Minibinder design against a Cupriavidus DUF2188 domain-containing protein

The binder covers one side of a helix in this small Cupriavidus protein, along with parts of the neighbouring strands and loops. The surface mixes hydrophobic side chains with polar and charged ones. The binder is a helical protein of 92 residues.

Target sequence: MASKNIHVVPTYNGWAVQLEGGSGNEQRFTCQQHAIATGTEKAKRAKVELLIHGRDGQIHERNSFGQDTPDVQG

Starting binder sequence: SNEDEDGNFSPADLRAIGRMLSILKLIARIPNDDDIREFVRMMGDSPADRRALMNVIREIRRRKGRLRVSQLSARQRRAVKRAYRKVVAMAN

Here is the predicted structure of the unmutated complex.
């Protein structure tokens, strides 16, 4: 099974954290920053990438947590 | 905390603090300062925690993302660790 990346996307009422392919793991937020924090944690736990979309629909940030966790080395 | 707590962070604690630092590095890139202030308001349990979190974000910006766990004070590490527990709860 291929691991699915996590997206932070704009929605009508705010923001959502979604699995790529929309497999029912959506969590909704009013504020982007909370979706980013939640999405980052979910991506780290699943060892996948996090893709952050702006309101323009373009991907503004892409962060990898798969094979490498260098943030622990301070 | 007191002088004894600088040495009391377990390896698991340091890993949690590092994970929260990587989140704060992403938050620090948000161009809207009101969004950052709103994040800090929700993640801090007290005015002291909120001040510590804001100071960490400012340091991240000044250092272009090169802030390490070892460079945080014990007070900052505790505030960051408490904020991470809130993120974990939101992600559950």
């Amino acid at each position: 099974m291929a691991s699915k990346n996590i997206h932070v996307v704009p929605t009508y009422n705010g923001w959502a954290v979604q699995l790529e392919g929309g497999s029912g793991n959506e969590q909704r937020f009013t504020c982007q920053q909370h979706a980013i924090a939640t999405g980052t944690e979910k991506a780290k736990r699943a060892k996948v990438e996090l893709l952050i979309h702006g309101r323009d629909g373009q991907i503004h940030e892409r962060n990898s947590f798969g094979q490498d966790t260098p943030d622990v080395q301070g | 905390s007191n002088e004894d707590e600088d040495g009391n962070f377990s390896p698991a604690d340091l890993r949690a603090i590092g994970r929260m630092l990587s989140i704060l590095k992403l938050i620090a890139r948000i161009p809207n300062d009101d969004d950052i202030r709103e994040f800090v308001r929700m993640m801090g349990d007290s005015p002291a925690d909120r001040r510590a979190l804001m100071n960490v974000i400012r340091e991240i910006r000044r250092r272009k993302g090169r802030l390490r766990v070892s460079q945080l004070s014990a007070r900052q590490r505790r505030a960051v660790k408490r904020a991470y527990r809130k993120v974990v709860a939101m992600a559950n």

All structures and binding effects described here are computed, and none has been measured in a laboratory. Each design mutates the parent sequence, meaning the best binder so far, and is compared with it. Mutations are always in the binder.

Design 1. R29->N/I30->N changes two neighbours in helix 1. R29 forms a salt bridge with target E61, and I30 rests against target Q33 and I36. Predicted binding is much weaker, and the binder has no reliable placement on the target. Losing a charge pair and a hydrophobic contact together is a plausible cause, though their shares cannot be separated.

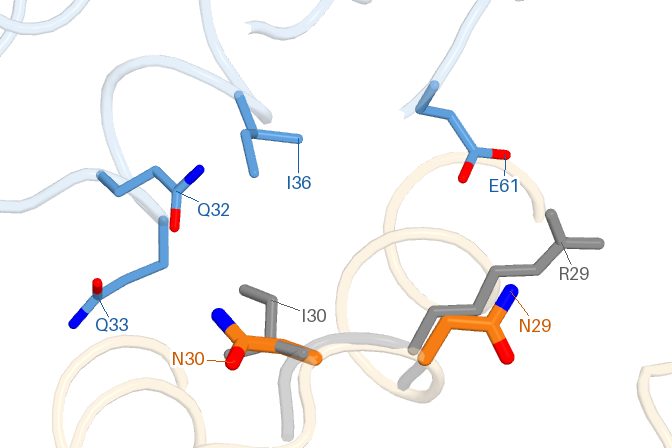
R29->N/I30->N overlaid on the parent's pose near target Q32, Q33, I36 and E61, with old side chains gray, new ones orange and target residues blue. In every panel, a dashed line is a polar contact in that particular model; the text goes by what most predictions agree on, which may be fewer bonds.

Design 2. S22->P replaces a helix 1 serine that hydrogen bonds to target K44. Predicted binding is essentially unchanged. The proline makes no lasting contact with the target, which suggests that the hydrogen bond contributes little here. The starting sequence remains the parent.

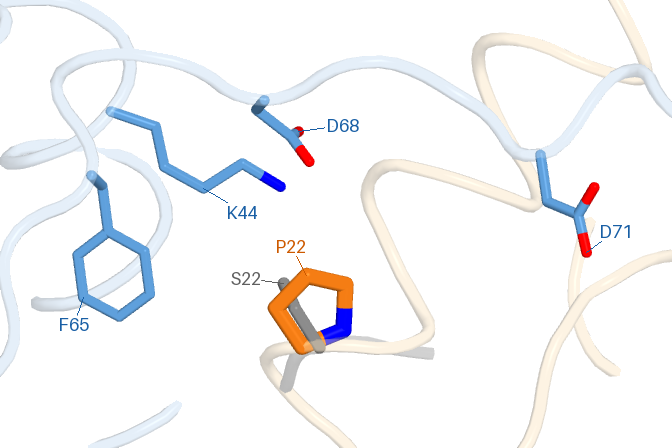
S22->P with target K44, F65, D68 and D71.

Design 3. P31->N/M42->E alters a loop proline with no stable target contact and a helix 2 methionine that lies against target H34. The pair gives stronger predicted binding and becomes the parent sequence. N31 hydrogen bonds to target Q32 and touches Q33, while E42 keeps the H34 contact and adds a hydrogen bond to it. Helix 1 also gains contacts with target I52 and E61, although binder S22 loses its bond to K44. Both new side chains suit this polar end of the target helix, so either could be responsible.

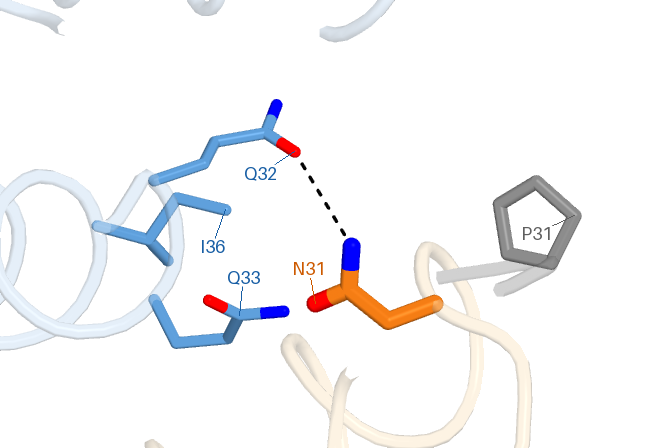
P31->N with target Q32, Q33 and I36.

Design 4. I27->F mutates a helix 1 residue that sits against target Q33 and I36. Predicted binding is weaker. The phenylalanine keeps both contacts and reaches target A37, but the hydrogen bonds from binder N31 to Q32 and from the binder D35 backbone to Q33 disappear. The ring may be too bulky to let its neighbours settle against the target.

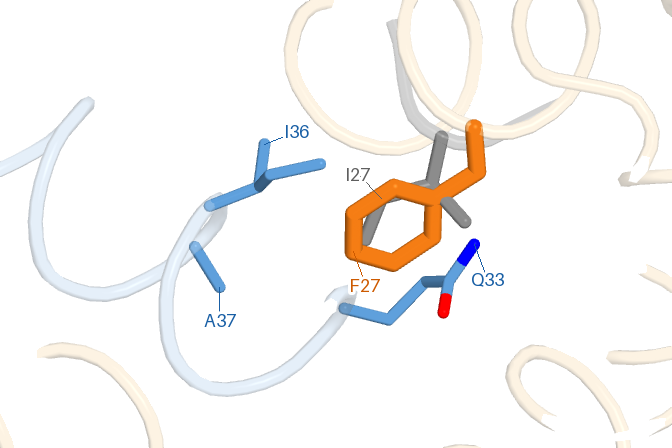
I27->F with target Q33, I36 and A37.

Design 5. I36->L/F39->M lies in helix 2, where the binder's own I36 only grazes target Q33, and F39 covers target Q33, H34 and A37. The result is much weaker predicted binding. L36 remains marginal, and M39 keeps only Q33, with binder M43 now touching H34. A flexible methionine probably covers this patch less well than a flat ring, although the leucine could also disturb the binder's core.

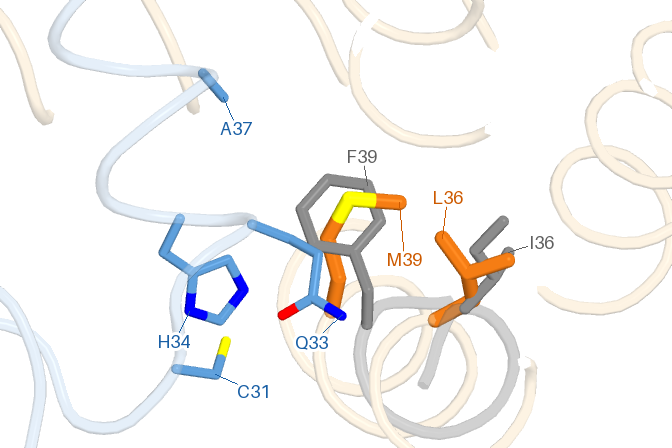
I36->L/F39->M with target C31, Q33, H34 and A37.

Design 6. Y84->R replaces a helix 4 tyrosine that both lies against target E41 and hydrogen bonds to it. Predicted binding becomes much weaker, with no dependable model of the complex. Arginine could in principle pair with the glutamate, so opposite charge alone appears unable to replace a rigid ring that holds a hydroxyl in position.

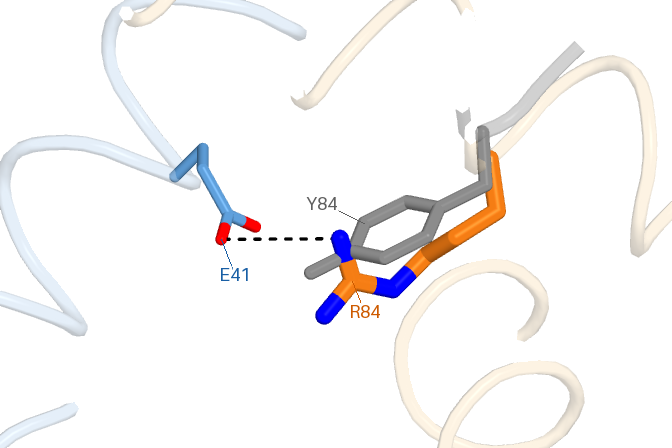
Y84->R with target E41.

Design 7. N31->Y/L67->H changes two loop residues. N31 hydrogen bonds to target Q32 and touches Q33, whereas L67 has no consistent target contact. This design is predicted to bind much more weakly, and its position on the target is uncertain. Tyrosine may be too large for the site, or histidine may unsettle the binder's fold.

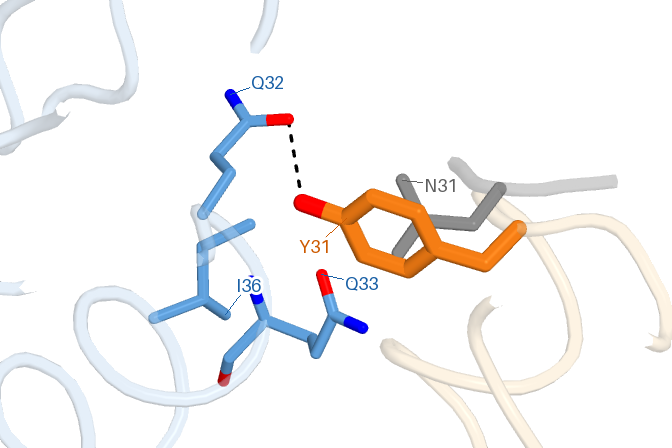
N31->Y with target Q32, Q33 and I36.

Design 8. F39->Q/Y84->L exchanges the helix 2 ring over target Q33, H34 and A37 and the helix 4 ring that bonds to target E41. Predicted binding is far weaker, and no trustworthy pose emerges. Glutamine offers less hydrophobic surface than phenylalanine, and leucine has no hydroxyl for E41, so either mutation might explain the loss.

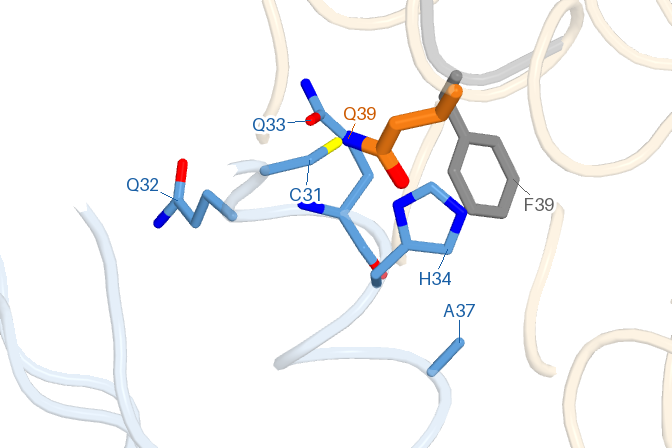
F39->Q overlaid on the parent's pose with target C31, Q32, Q33, H34 and A37.

Design 9. F39->Y/A91->G adds a hydroxyl to the ring covering target Q33, H34 and A37, and trims a helix 4 alanine. A91 touches target E41 and makes backbone hydrogen bonds to K42 and R45. Much weaker binding is predicted. The binder shifts: Y39 keeps Q33 and H34 but loses A37, and the G91 backbone bonds to target Q27 instead. Helix 1 loses contacts with target I36 and I52. The hydroxyl may fit poorly, or glycine may loosen the end of helix 4.

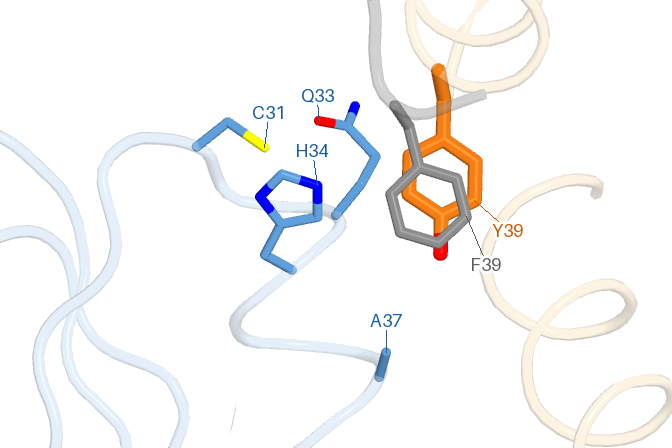
F39->Y with target C31, Q33, H34 and A37.

Design 10. L26->I swaps isomers at a helix 1 position that contacts target I36, I52 and N63. Predicted binding is much stronger, and this becomes the parent sequence. I26 keeps I36 and N63 and trades I52 for T40. Binder D35 gains contact with target Q33, and binder R19 no longer sits close to the like-charged target K44. Since size and hydrophobicity hardly change, the gain probably comes from shape, with branching near the backbone fitting the target helix more closely.

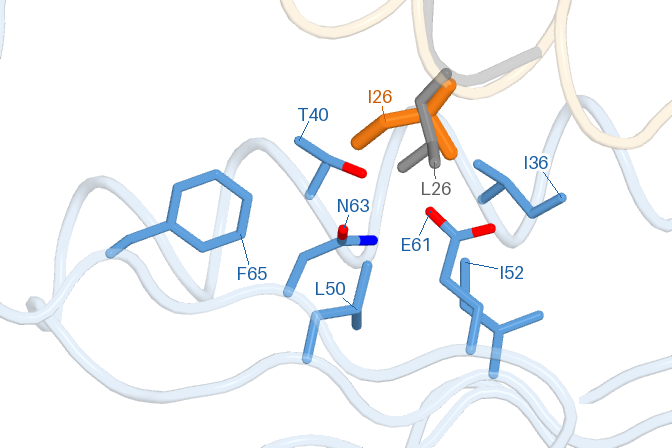
L26->I with target I36, T40, L50, I52, E61, N63 and F65.

Design 11. F39->M/E42->L changes two helix 2 residues that meet at target H34. F39 also touches target Q33 and A37, and E42 hydrogen bonds to H34. Predicted binding is much weaker, and the model cannot place the binder with confidence. Design 5 also carries M39, which points toward the missing ring, but neither design tests that mutation alone.

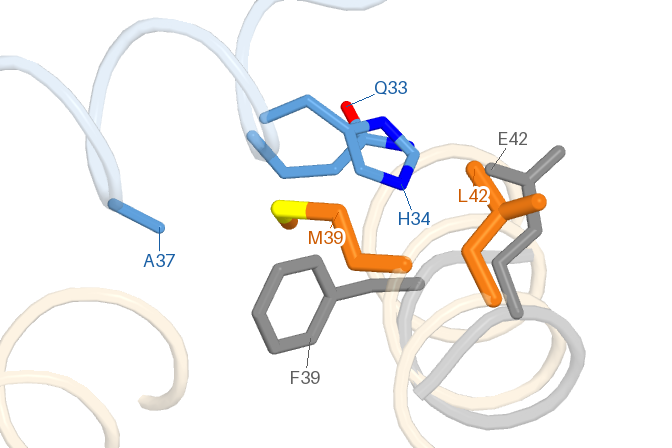
F39->M/E42->L overlaid on the parent's pose with target Q33, H34 and A37.

Design 12. S22->K lengthens a helix 1 residue that now only brushes target K44 and F65. The prediction is for weaker binding. K22 rests against F65, but binder I26 loses target T40, binder I30 loses target I36, and binder R19 is again close to K44. A long, positive side chain near the target lysine may nudge helix 1 out of its close fit.

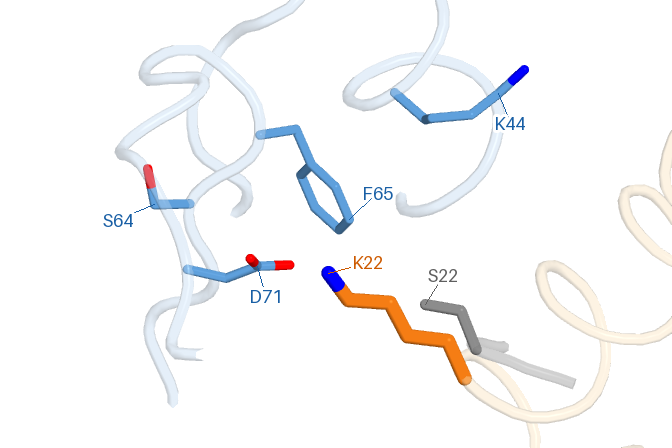
S22->K with target K44, S64, F65 and D71.

Design 13. S22->P is tried on the current parent sequence, whose serine makes only slight contact with target K44 and F65. Here predicted binding is much weaker. P22 has no persistent target contact, and two contacts gained in design 10 vanish: binder I26 with target T40, and binder D35 with target Q33. Proline tends to distort helices, and this parent may depend more on the exact shape of helix 1 than the parent of design 2 does.

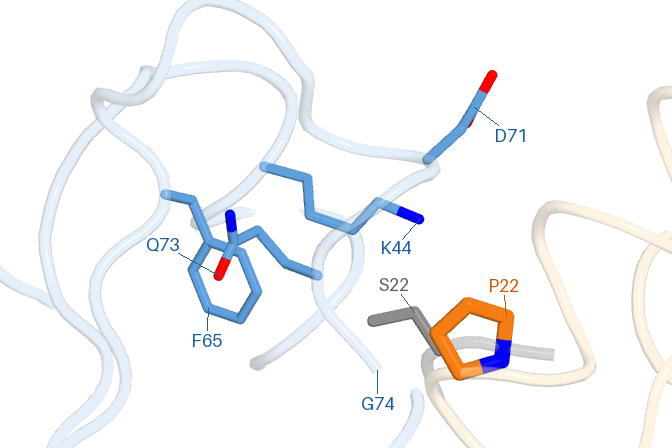
S22->P with target K44, F65, D71, Q73 and G74.

Design 14. I26->Y/R29->N alters the helix 1 residue against target I36, T40 and N63, together with the salt bridge partner of target E61. Binding is predicted to be far weaker. Y26 hydrogen bonds to N63 and touches I36 and I52, but gives up T40. N29 makes no regular contact, and binder I30 loses target I52 and E61. The new hydrogen bond apparently cannot offset the lost salt bridge, the added bulk, or both.

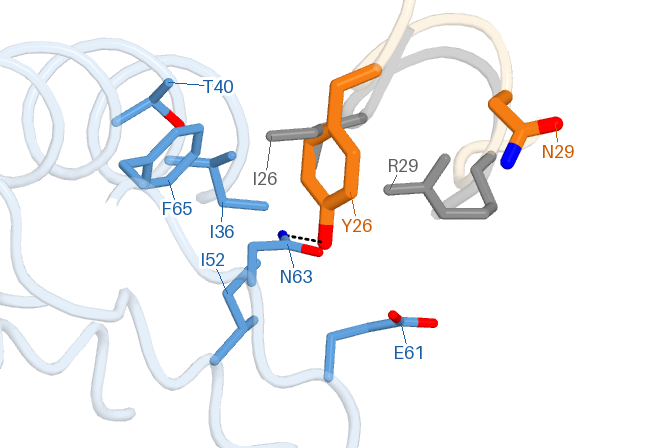
I26->Y/R29->N with target I36, T40, I52, E61, N63 and F65.

Design 15. V69->A/Y84->N shortens a loop valine with no sustained target contact and replaces the helix 4 tyrosine at target E41. Predicted binding is much weaker. Neither new residue holds a contact with the target. Asparagine can donate hydrogen bonds but is probably too short to reach E41, although an effect of A69 cannot be excluded.

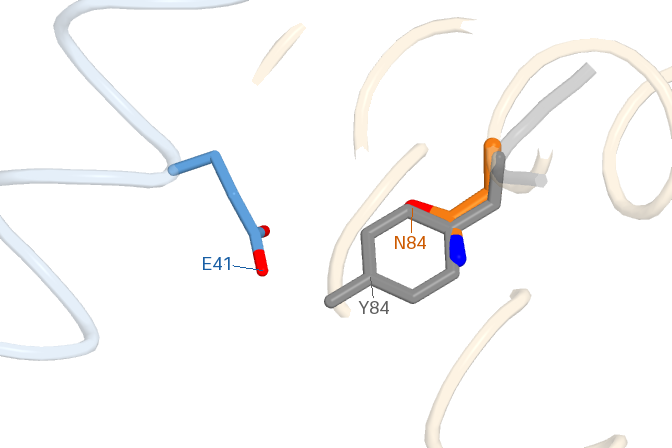
Y84->N with target E41.

Design 16. G18->A/E42->V changes a helix 1 glycine with no lasting target contact and the helix 2 glutamate that touches and hydrogen bonds to target H34. Stronger binding is predicted, making this the parent sequence. V42 still lies against H34, and binder E38 now hydrogen bonds to both Q33 and H34, so position 42 need not supply that bond itself. A18 stays clear of the target but may stabilise helix 1, since alanine favors helices more than glycine does. Either mutation could account for the gain.

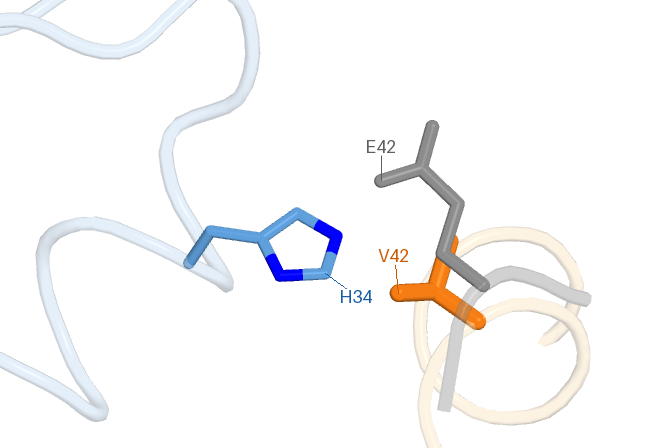
E42->V with target H34.

Design 17. E3->A/R29->H replaces a glutamate near the N terminus, which has no stable target contact, and the helix 1 arginine paired with target E61. Predicted binding is much weaker. A3 stays off the target, H29 scarcely reaches E61, and binder I26 and I30 both lose target I36. Histidine is shorter than arginine and mostly uncharged, so the missing salt bridge is the likelier cause, though it is not tested alone.

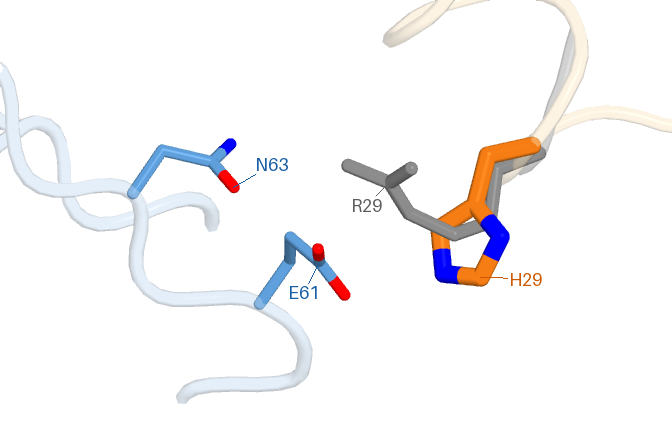
R29->H with target E61 and N63.

The best sequence overall is design 16, which carries G18->A/L26->I/P31->N/M42->V relative to the start. Its predicted binding is much stronger than that of the starting binder, and its interface is modelled with confidence.

Final binder sequence: SNEDEDGNFSPADLRAIARMLSILKIIARINNDDDIREFVRVMGDSPADRRALMNVIREIRRRKGRLRVSQLSARQRRAVKRAYRKVVAMAN

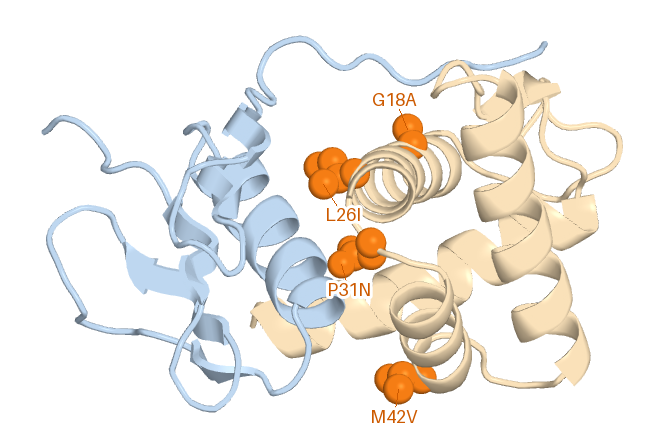
The final complex, with the target pale blue, the binder pale orange and side chains that differ from the start shown as orange spheres.

The predictions favor aliphatic side chains at binder positions 23, 26, 27 and 30, covering the patch around target I36, A37, T40 and I52. Shape matters here: isoleucine is preferred to leucine at 26 and to phenylalanine at 27. At the polar end of the target helix, the favored arrangement has binder N31 bonding to Q32, the D35 backbone to Q33, and E38 to Q33 and H34. Binder V42 adds a compact contact with H34. In helix 4, binder V87 and A91 lie against target E41, and backbone bonds reach Q27 and R45.

The predictions also favor keeping three binder residues: R29 for its salt bridge to target E61, F39 for its ring over Q33, H34 and A37, and Y84 for its ring and hydroxyl at E41. Every design that replaces one of them has much weaker predicted binding, although only Y84 is mutated alone. The choices to avoid are shorter, neutral residues at 29, probably extra bulk at 26, 27 and 31, and lysine or proline at 22, where the improved interface appears to want a small residue that leaves helix 1 undisturbed.